Mutating a minibinder against an LPS-assembly lipoprotein

The target is an LPS-assembly lipoprotein from Acetobacteraceae.

Target sequence: MSSRRAILGLPLLALAGCGFRPMYGDSPRALATTRGLETVRVGLIPERNGQLMRRRLEERLGTGGALAQYDLRVGLGYGIEQQGFRRDGSPSRVRITATAQWYLYDTNVPPRLVMAGTERTFDAYNIPENQFFAADASRQATERRLVEQLSEDIVRRLAVRFEAGPPQAG

Starting binder sequence: SKEERKEQKKEIKQAIKNAKEPIKENKKNIKMLKKSGYSKEELKGAKRMQKFFKKELKELKKQLKSL

Folding the sequences together gives this model.
């Protein structure tokens, strides 16, 4: 039989755990992972979609106030495939493959590579006949979805690595 | 130590190998943009990303040489 201390302590510990649980998980490893990701600074990424990606990465990493211990550099590349050609030779559909090549550096001088990876995804949009403006809006929306997916993929890769403790070069 | 240096060389060599792939893919994308008549701003953006990929490859090669 549990003691009076054990009975009272168990409910209090359970309530304290529930009350301090972060949205992403409450294990010591999950909390350490969250804190580690906050130390990742995202470098400037060129172009409008790069600015969107940087913003999404910073949001998901929690970057902003913590002293940076890592520098994340990301480059976006696209592959475009026109499909569904009409009799006049114009495409009716475009498939976009997006690739994010990323590098995580430490803060040494010079910086040393800690880890790197590649994330790839694809999406597509239709080009209705004689609807130029609608096609352009569809392209922009497709590119934004791709950037958001790649950003989630990068953060997932980093989170998995940080669960094993802060990564180091070497 | 010699063991740590050998492991780091292996990791950097793998990163160099992987860094070449986006350069090849983006070169194909640049050719397709030219062929399909995409805007000069889109082409300029793709060329800017090519410079990023090549800069990172050059940095990785420099780190390998220093080991």
């Amino acid at each position: 039989m549990s003691s009076r201390r054990a009975i009272l302590g168990l409910p209090l510990l359970a309530l304290a755990g529930c009350g301090f649980r972060p949205m992403y998980g409450d294990s010591p490893r999950a909390l350490a992972t969250t804190r580690g990701l906050e130390t990742v600074r995202v470098g400037l990424i060129p172009e409008r979609n790069g600015q969107l990606m940087r913003r999404r990465l910073e949001e998901r990493l929690g970057t902003g106030g913590a002293l940076a211990q890592y520098d994340l550099r990301v480059g976006l590349g696209y592959g475009i495939e026109q499909q569904g050609f009409r009799r006049d030779g114009s495409p009716s559909r475009v498939r976009i493959t997006a690739t994010a090549q990323w590098y995580l550096y430490d803060t040494n001088v010079p910086p040393r590579l800690v880890m790197a990876g590649t994330e790839r995804t694809f999406d597509a949009y239709n080009i209705p006949e004689n609807q130029f403006f609608a096609a352009d809006a569809s392209r922009q929306a497709t590119e934004r979805r791709l950037v958001e997916q790649l950003s989630e993929d990068i953060v997932r890769r980093l989170a998995v690595r940080f669960e094993a403790g802060p990564p180091q070069a070497g | 130590s010699k063991e740590e240096r050998k492991e780091q060389k292996k990791e950097i060599k793998q990163a160099i190998k992987n860094a070449k792939e986006p350069i090849k893919e983006n070169k194909k994308n640049i050719k397709m943009l030219k062929k399909s008549g995409y805007s000069k701003e889109e082409l300029k953006g793709a060329k800017r990303m090519q410079k990023f990929f090549k800069k990172e490859l050059k940095e990785l090669k420099k780190q390998l040489k220093s080991l």

All structures and binding changes here are computed predictions, unconfirmed by measurement.

Round 1 pairs P22K with E56D. The binder's Pro22, in helix 1, rests on target Gln101, while its Glu56, in helix 2, makes a salt bridge to target Arg73, touches Tyr103 and hydrogen-bonds to Tyr105. Were the binder to take on both mutations, the predicted result would be a large loss of binding. The variant cannot be placed reliably on the target, so contacts cannot apportion blame. The starting design stays.

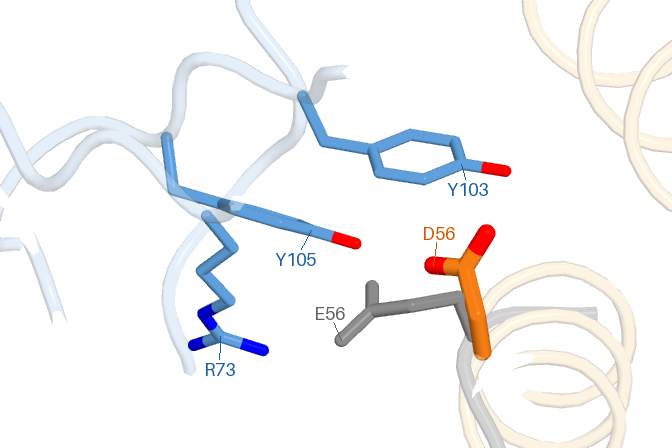
E56D laid onto the earlier pose, with the old side chain gray, the new one orange, and target Arg73, Tyr103 and Tyr105 blue. Only one of the repeated predictions is pictured each time, with dashes for its possible hydrogen bonds; some don't hold up in repeat predictions, and the text doesn't count them.

Round 2 makes A19T in helix 1, where alanine only grazes target Tyr103. Judged against the starting design, it confers greatly improved predicted binding and is kept. Thr19 hydrogen-bonds to that tyrosine, so the gain probably comes from giving a nearby polar group a partner, even though the binder's Pro22 and Asn29 lose some packing.

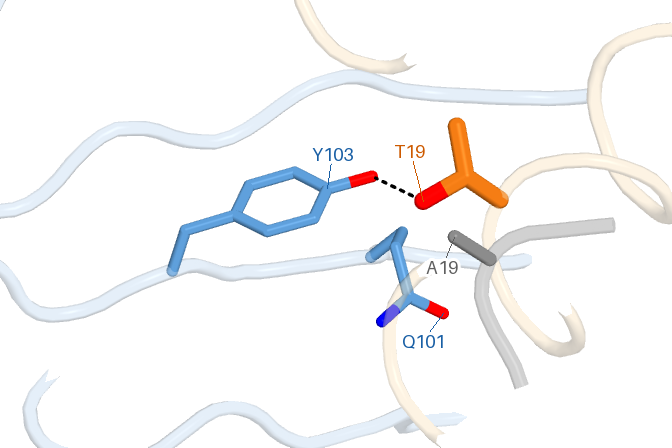
A19T beside target Gln101 and Tyr103.

Round 3 tries F52L in helix 2, where the ring lies across target Pro46, Arg73, Val74, Gly75 and Tyr103. The variant shows a loss in predicted affinity against the best design so far and is dropped. Leucine reaches only Pro46 of that patch. Glycine leaves a strand's backbone exposed, and a broad, flat ring likely covers it better than a smaller, branched side chain.

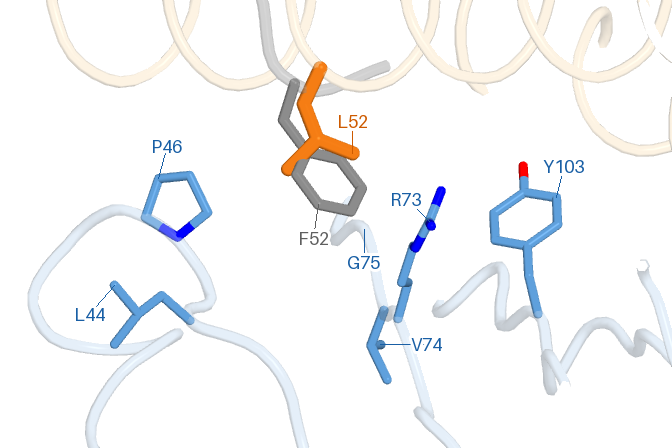
F52L with target Pro46, Arg73, Val74, Gly75 and Tyr103.

Round 4 combines N18Q and F52A. The binder's Asn18, in helix 1, skims target Gln101 and Thr118, and its Phe52 covers the patch just described. The pair is flagged for a large predicted affinity loss and discarded. No dependable pose emerges. Removing the ring is the likelier cause given round 3, although N18Q is not tested separately.

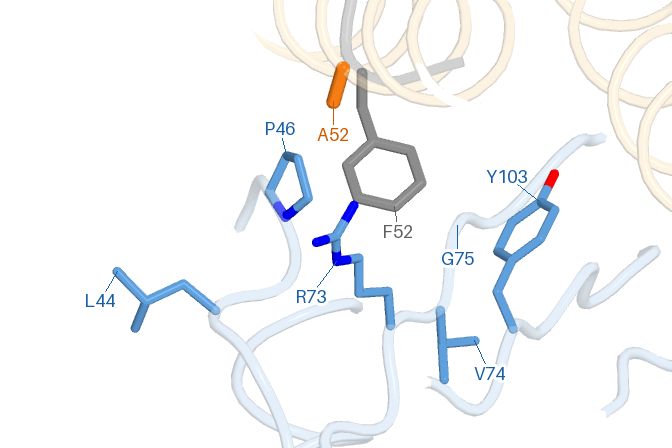
F52A laid onto the earlier pose, near target Pro46, Arg73, Val74, Gly75 and Tyr103.

Round 5 introduces E11L in helix 1, replacing a glutamate that leans on target Met115. As a result, predicted affinity increases, and the mutation is carried forward. Leu11 spreads over target Leu113, Val114 and Met115, a hydrophobic stretch that presumably suits a nonpolar side chain better than a carboxylate.

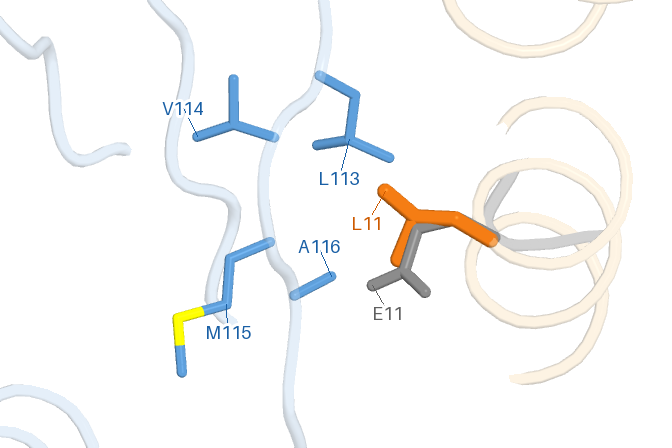
E11L against target Leu113, Val114 and Met115.

Round 6 tests M32W in helix 1 and R48I in helix 2, where the old residues just reach target Ile80 and Pro46, respectively. Modeling suggests that the binder retains about the same affinity, and neither mutation is kept. Each new side chain sits more firmly on its partner, a reminder that added contact need not improve a design.

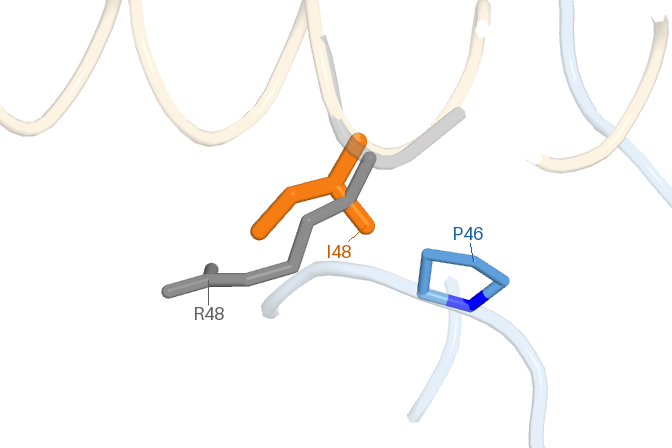
R48I next to target Pro46.

Round 7 brings F53Y and E56F to helix 2. The binder's Phe53 lies on target Gly75, Leu76 and Gln101, and its Glu56 still engages target Arg73, Tyr103 and Tyr105. Were the binder to adopt both, predicted binding would fall sharply, so they are left behind. Tyr53 adds a hydrogen bond to the backbone of target Gly75, but Phe56 gives up glutamate's polar bonds and settles onto target Arg73 and Val74, which binder Phe52 stops touching. Crowding among the rings is plausible, though neither mutation is isolated.

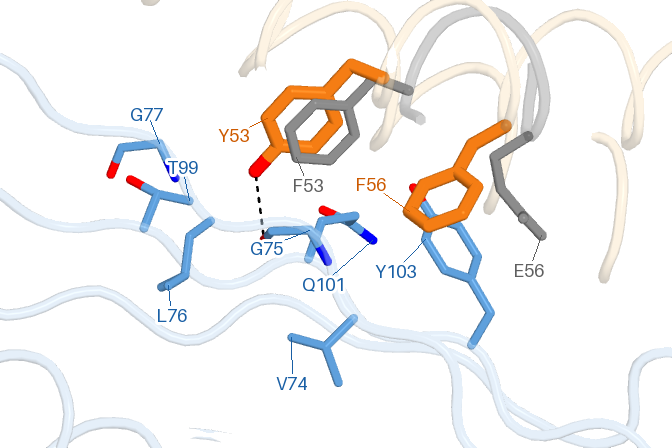
F53Y and E56F with target Val74, Gly75, Leu76, Gln101 and Tyr103.

Round 8 joins Q8L to F52L. The binder's Gln8, in helix 1, hydrogen-bonds to the backbones of target Leu113 and Gly170, while its Phe52 covers the patch around target Gly75. Judged against the best design so far, the pair confers much weaker predicted binding and is rejected. Leu8 cannot make those bonds, and Leu52 again keeps only target Pro46. The drop is steeper than for F52L alone, suggesting that glutamine contributes, although the background has changed.

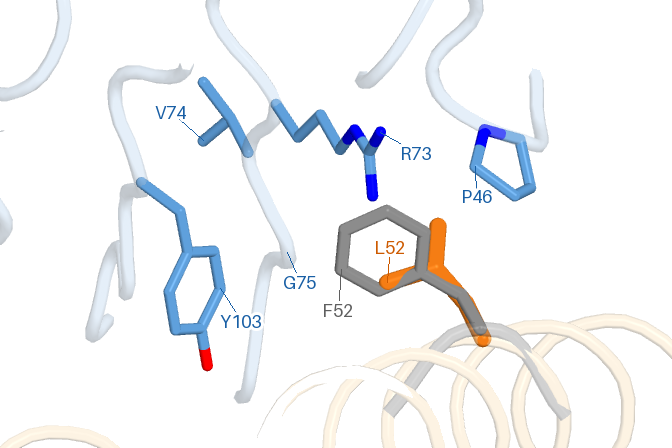
F52L near target Pro46, Arg73, Val74, Gly75 and Tyr103.

Round 9 makes L11I and E42W. The binder's Leu11 spans target Leu113 to Met115, and its Glu42, in helix 2, forms a salt bridge with target Arg139 but sits near the like-charged Asp136. This variant shows a loss in computed affinity and is set aside. Trp42 lies broadly on target Tyr78, Ile80, Ile96, Arg139 and Glu143, while Ile11 retains only target Leu113. Either the reduced packing at position 11 or the bulk at 42 could be responsible.

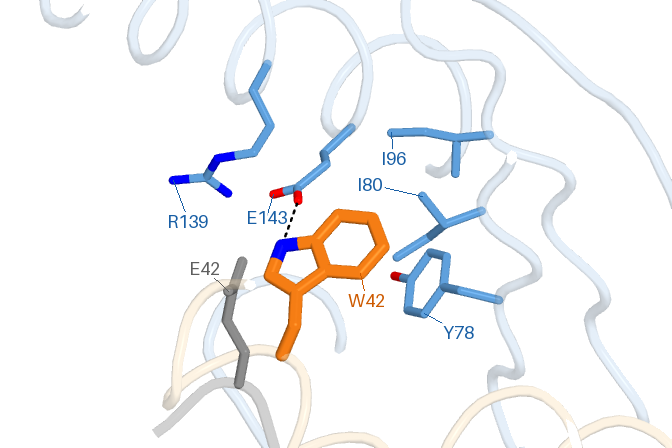
E42W, with the old binder laid onto the new pose, among target Tyr78, Ile80, Ile96, Arg139 and Glu143.

Round 10 couples E42T with F53L, replacing the glutamate near target Asp136 and Arg139 and the ring on target Gly75, Leu76 and Gln101. The prediction flags an affinity gain, and both mutations are kept. Thr42 hardly meets the target, and Leu53 holds only target Gln101. Elsewhere, the binder's loop residue Tyr38 gains contact with target Ile80 and Val94, and its Asn29 bonds to the backbone of target Tyr78, though other contacts lapse. Smaller side chains and relief of charge repulsion may let the binder seat better, but the credit cannot be divided.

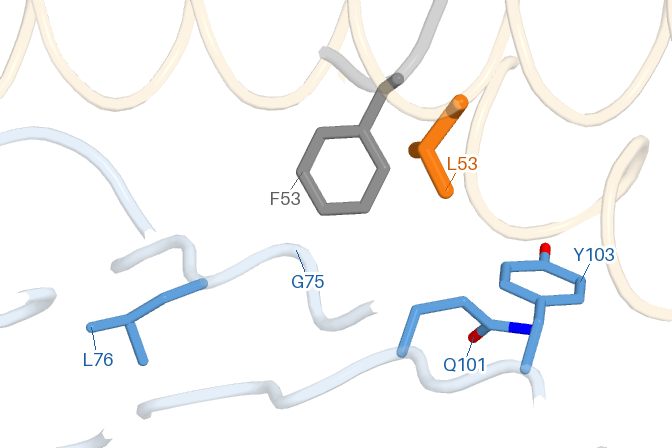
F53L beside target Gly75, Leu76, Gln101 and Tyr103.

Round 11 applies E7Q in helix 1, where glutamate touches the target's terminal Gly170. After this mutation, predicted affinity holds, and the best design so far stands. Glutamine makes the same contact, so the charge seems unimportant here.

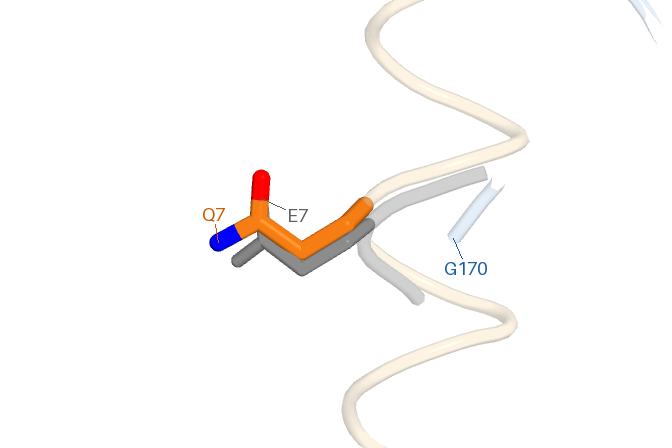
E7Q next to target Gly170.

Round 12 tries E56M, replacing the glutamate that bonds to target Arg73 and Tyr105 and rests on Tyr103. Modeling suggests that affinity is essentially retained, and the mutation is not adopted. Methionine lies against those same residues. A long, flexible side chain can apparently substitute packing for polar bonds, so losing the salt bridge is unlikely to explain round 7 by itself.

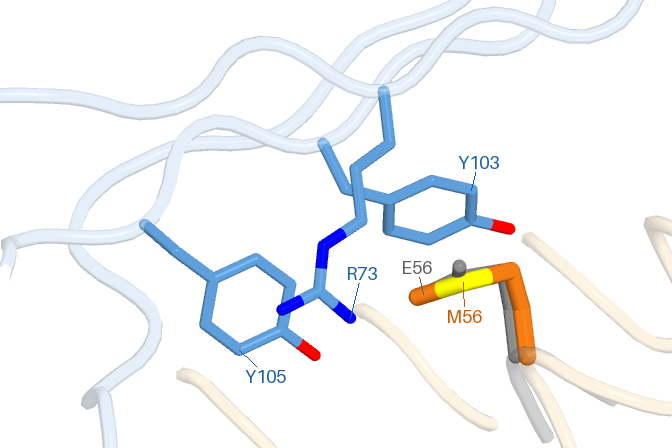
E56M with target Arg73, Tyr103 and Tyr105.

Round 13 tests L11M, where leucine now touches target Leu113 and Val114. Were the binder to take it on, no real change in binding would be expected, and leucine stays. Methionine keeps the same partners, consistent with a preference for a nonpolar side chain of sufficient reach.

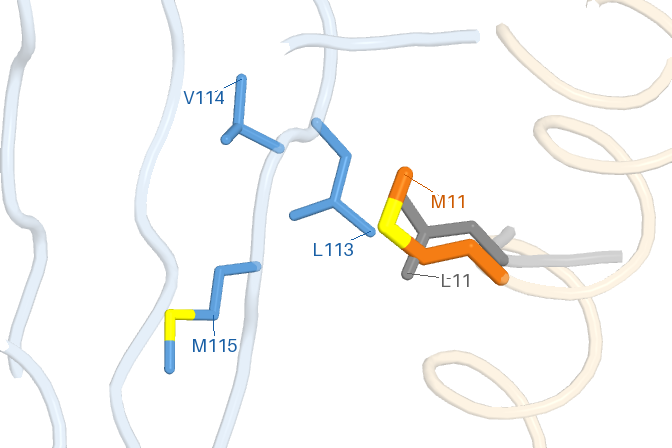
L11M against target Leu113, Val114 and Met115.

Round 14 places L53P and E59K in helix 2. The binder's Leu53 rests on target Gln101, and its Glu59 brushes target Tyr105 and Pro111. Compared with the best design so far, the pair greatly diminishes predicted binding and is dropped. Pro53 has no lasting target contact, and Lys59 brings positive charge near target Arg73. Proline may distort the helix and lysine may be repelled, but their effects are not separated.

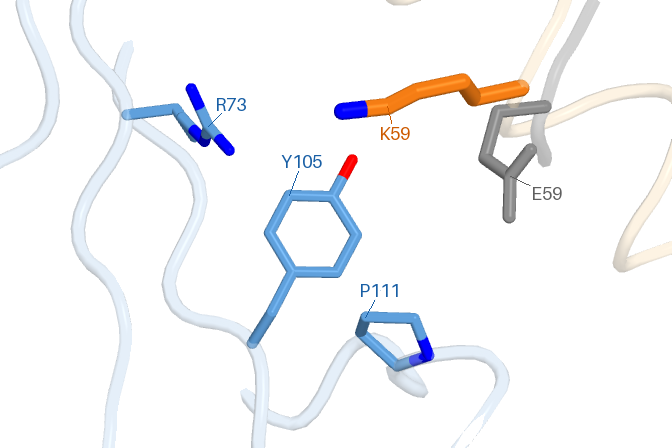
E59K near target Arg73, Tyr105 and Pro111.

Round 15 makes E59V, changing the same glutamate at the fringe of target Tyr105 and Pro111. The variant shows about the same predicted affinity and is not kept. Valine settles against target Tyr105, a contact perhaps too peripheral to matter.

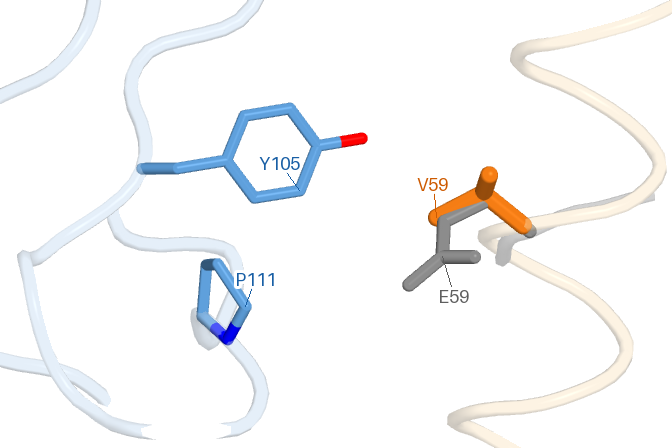
E59V beside target Tyr105 and Pro111.

Round 16 introduces N18G, at a position that now shares a backbone hydrogen bond with target Gln101. It is flagged as making little difference to predicted affinity, and asparagine stays. The bond persists with glycine, which probably explains why the side chain is dispensable.

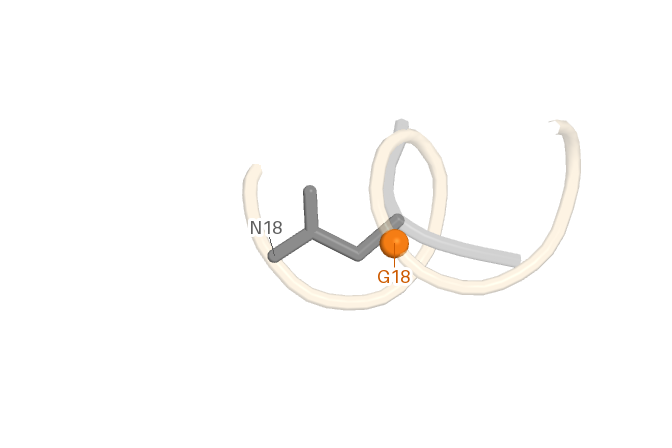
N18G, with no target residue close enough to be drawn.

The overall best design comes from round 10 and carries E11L, A19T, E42T and F53L. It is predicted to bind far better than the start, with a confidently modeled interface.

Final binder sequence: SKEERKEQKKLIKQAIKNTKEPIKENKKNIKMLKKSGYSKETLKGAKRMQKFLKKELKELKKQLKSL

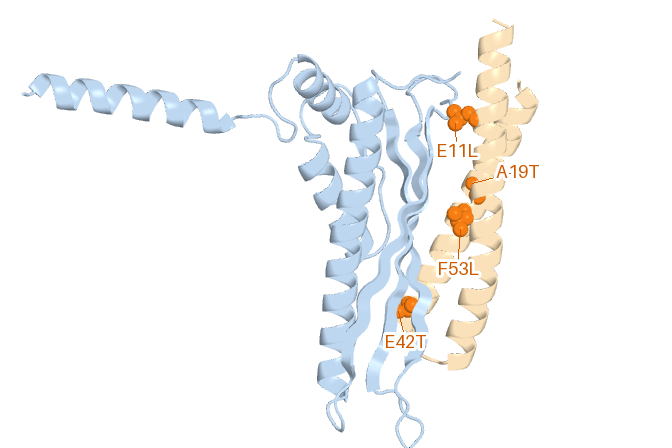
The final complex, with the target pale blue, the binder pale orange, and side chains that differ from the start as orange spheres.

The predictions favor a binder with an aromatic ring at position 52, covering target Arg73 to Gly75 and Tyr103, and a small hydrogen-bonding residue such as threonine at 19, facing the same tyrosine. They favor leucine or methionine at 11 against target Leu113 and Val114, probably helped by glutamine at 8 bonding to the nearby backbone. Position 56 accepts glutamate or methionine, and threonine at 42 with leucine at 53 is favored as a pair. The binder's Glu25, Asn29, Tyr38, Met49, Leu60 and Gln63 also line the modeled interface but remain untested.

The predictions argue most clearly against shrinking binder Phe52. With less certainty, because these mutations come in pairs, they also disfavor proline within helix 2, positive charge near target Arg73, aspartate at binder position 56, and extra aromatic bulk at 53 and 56.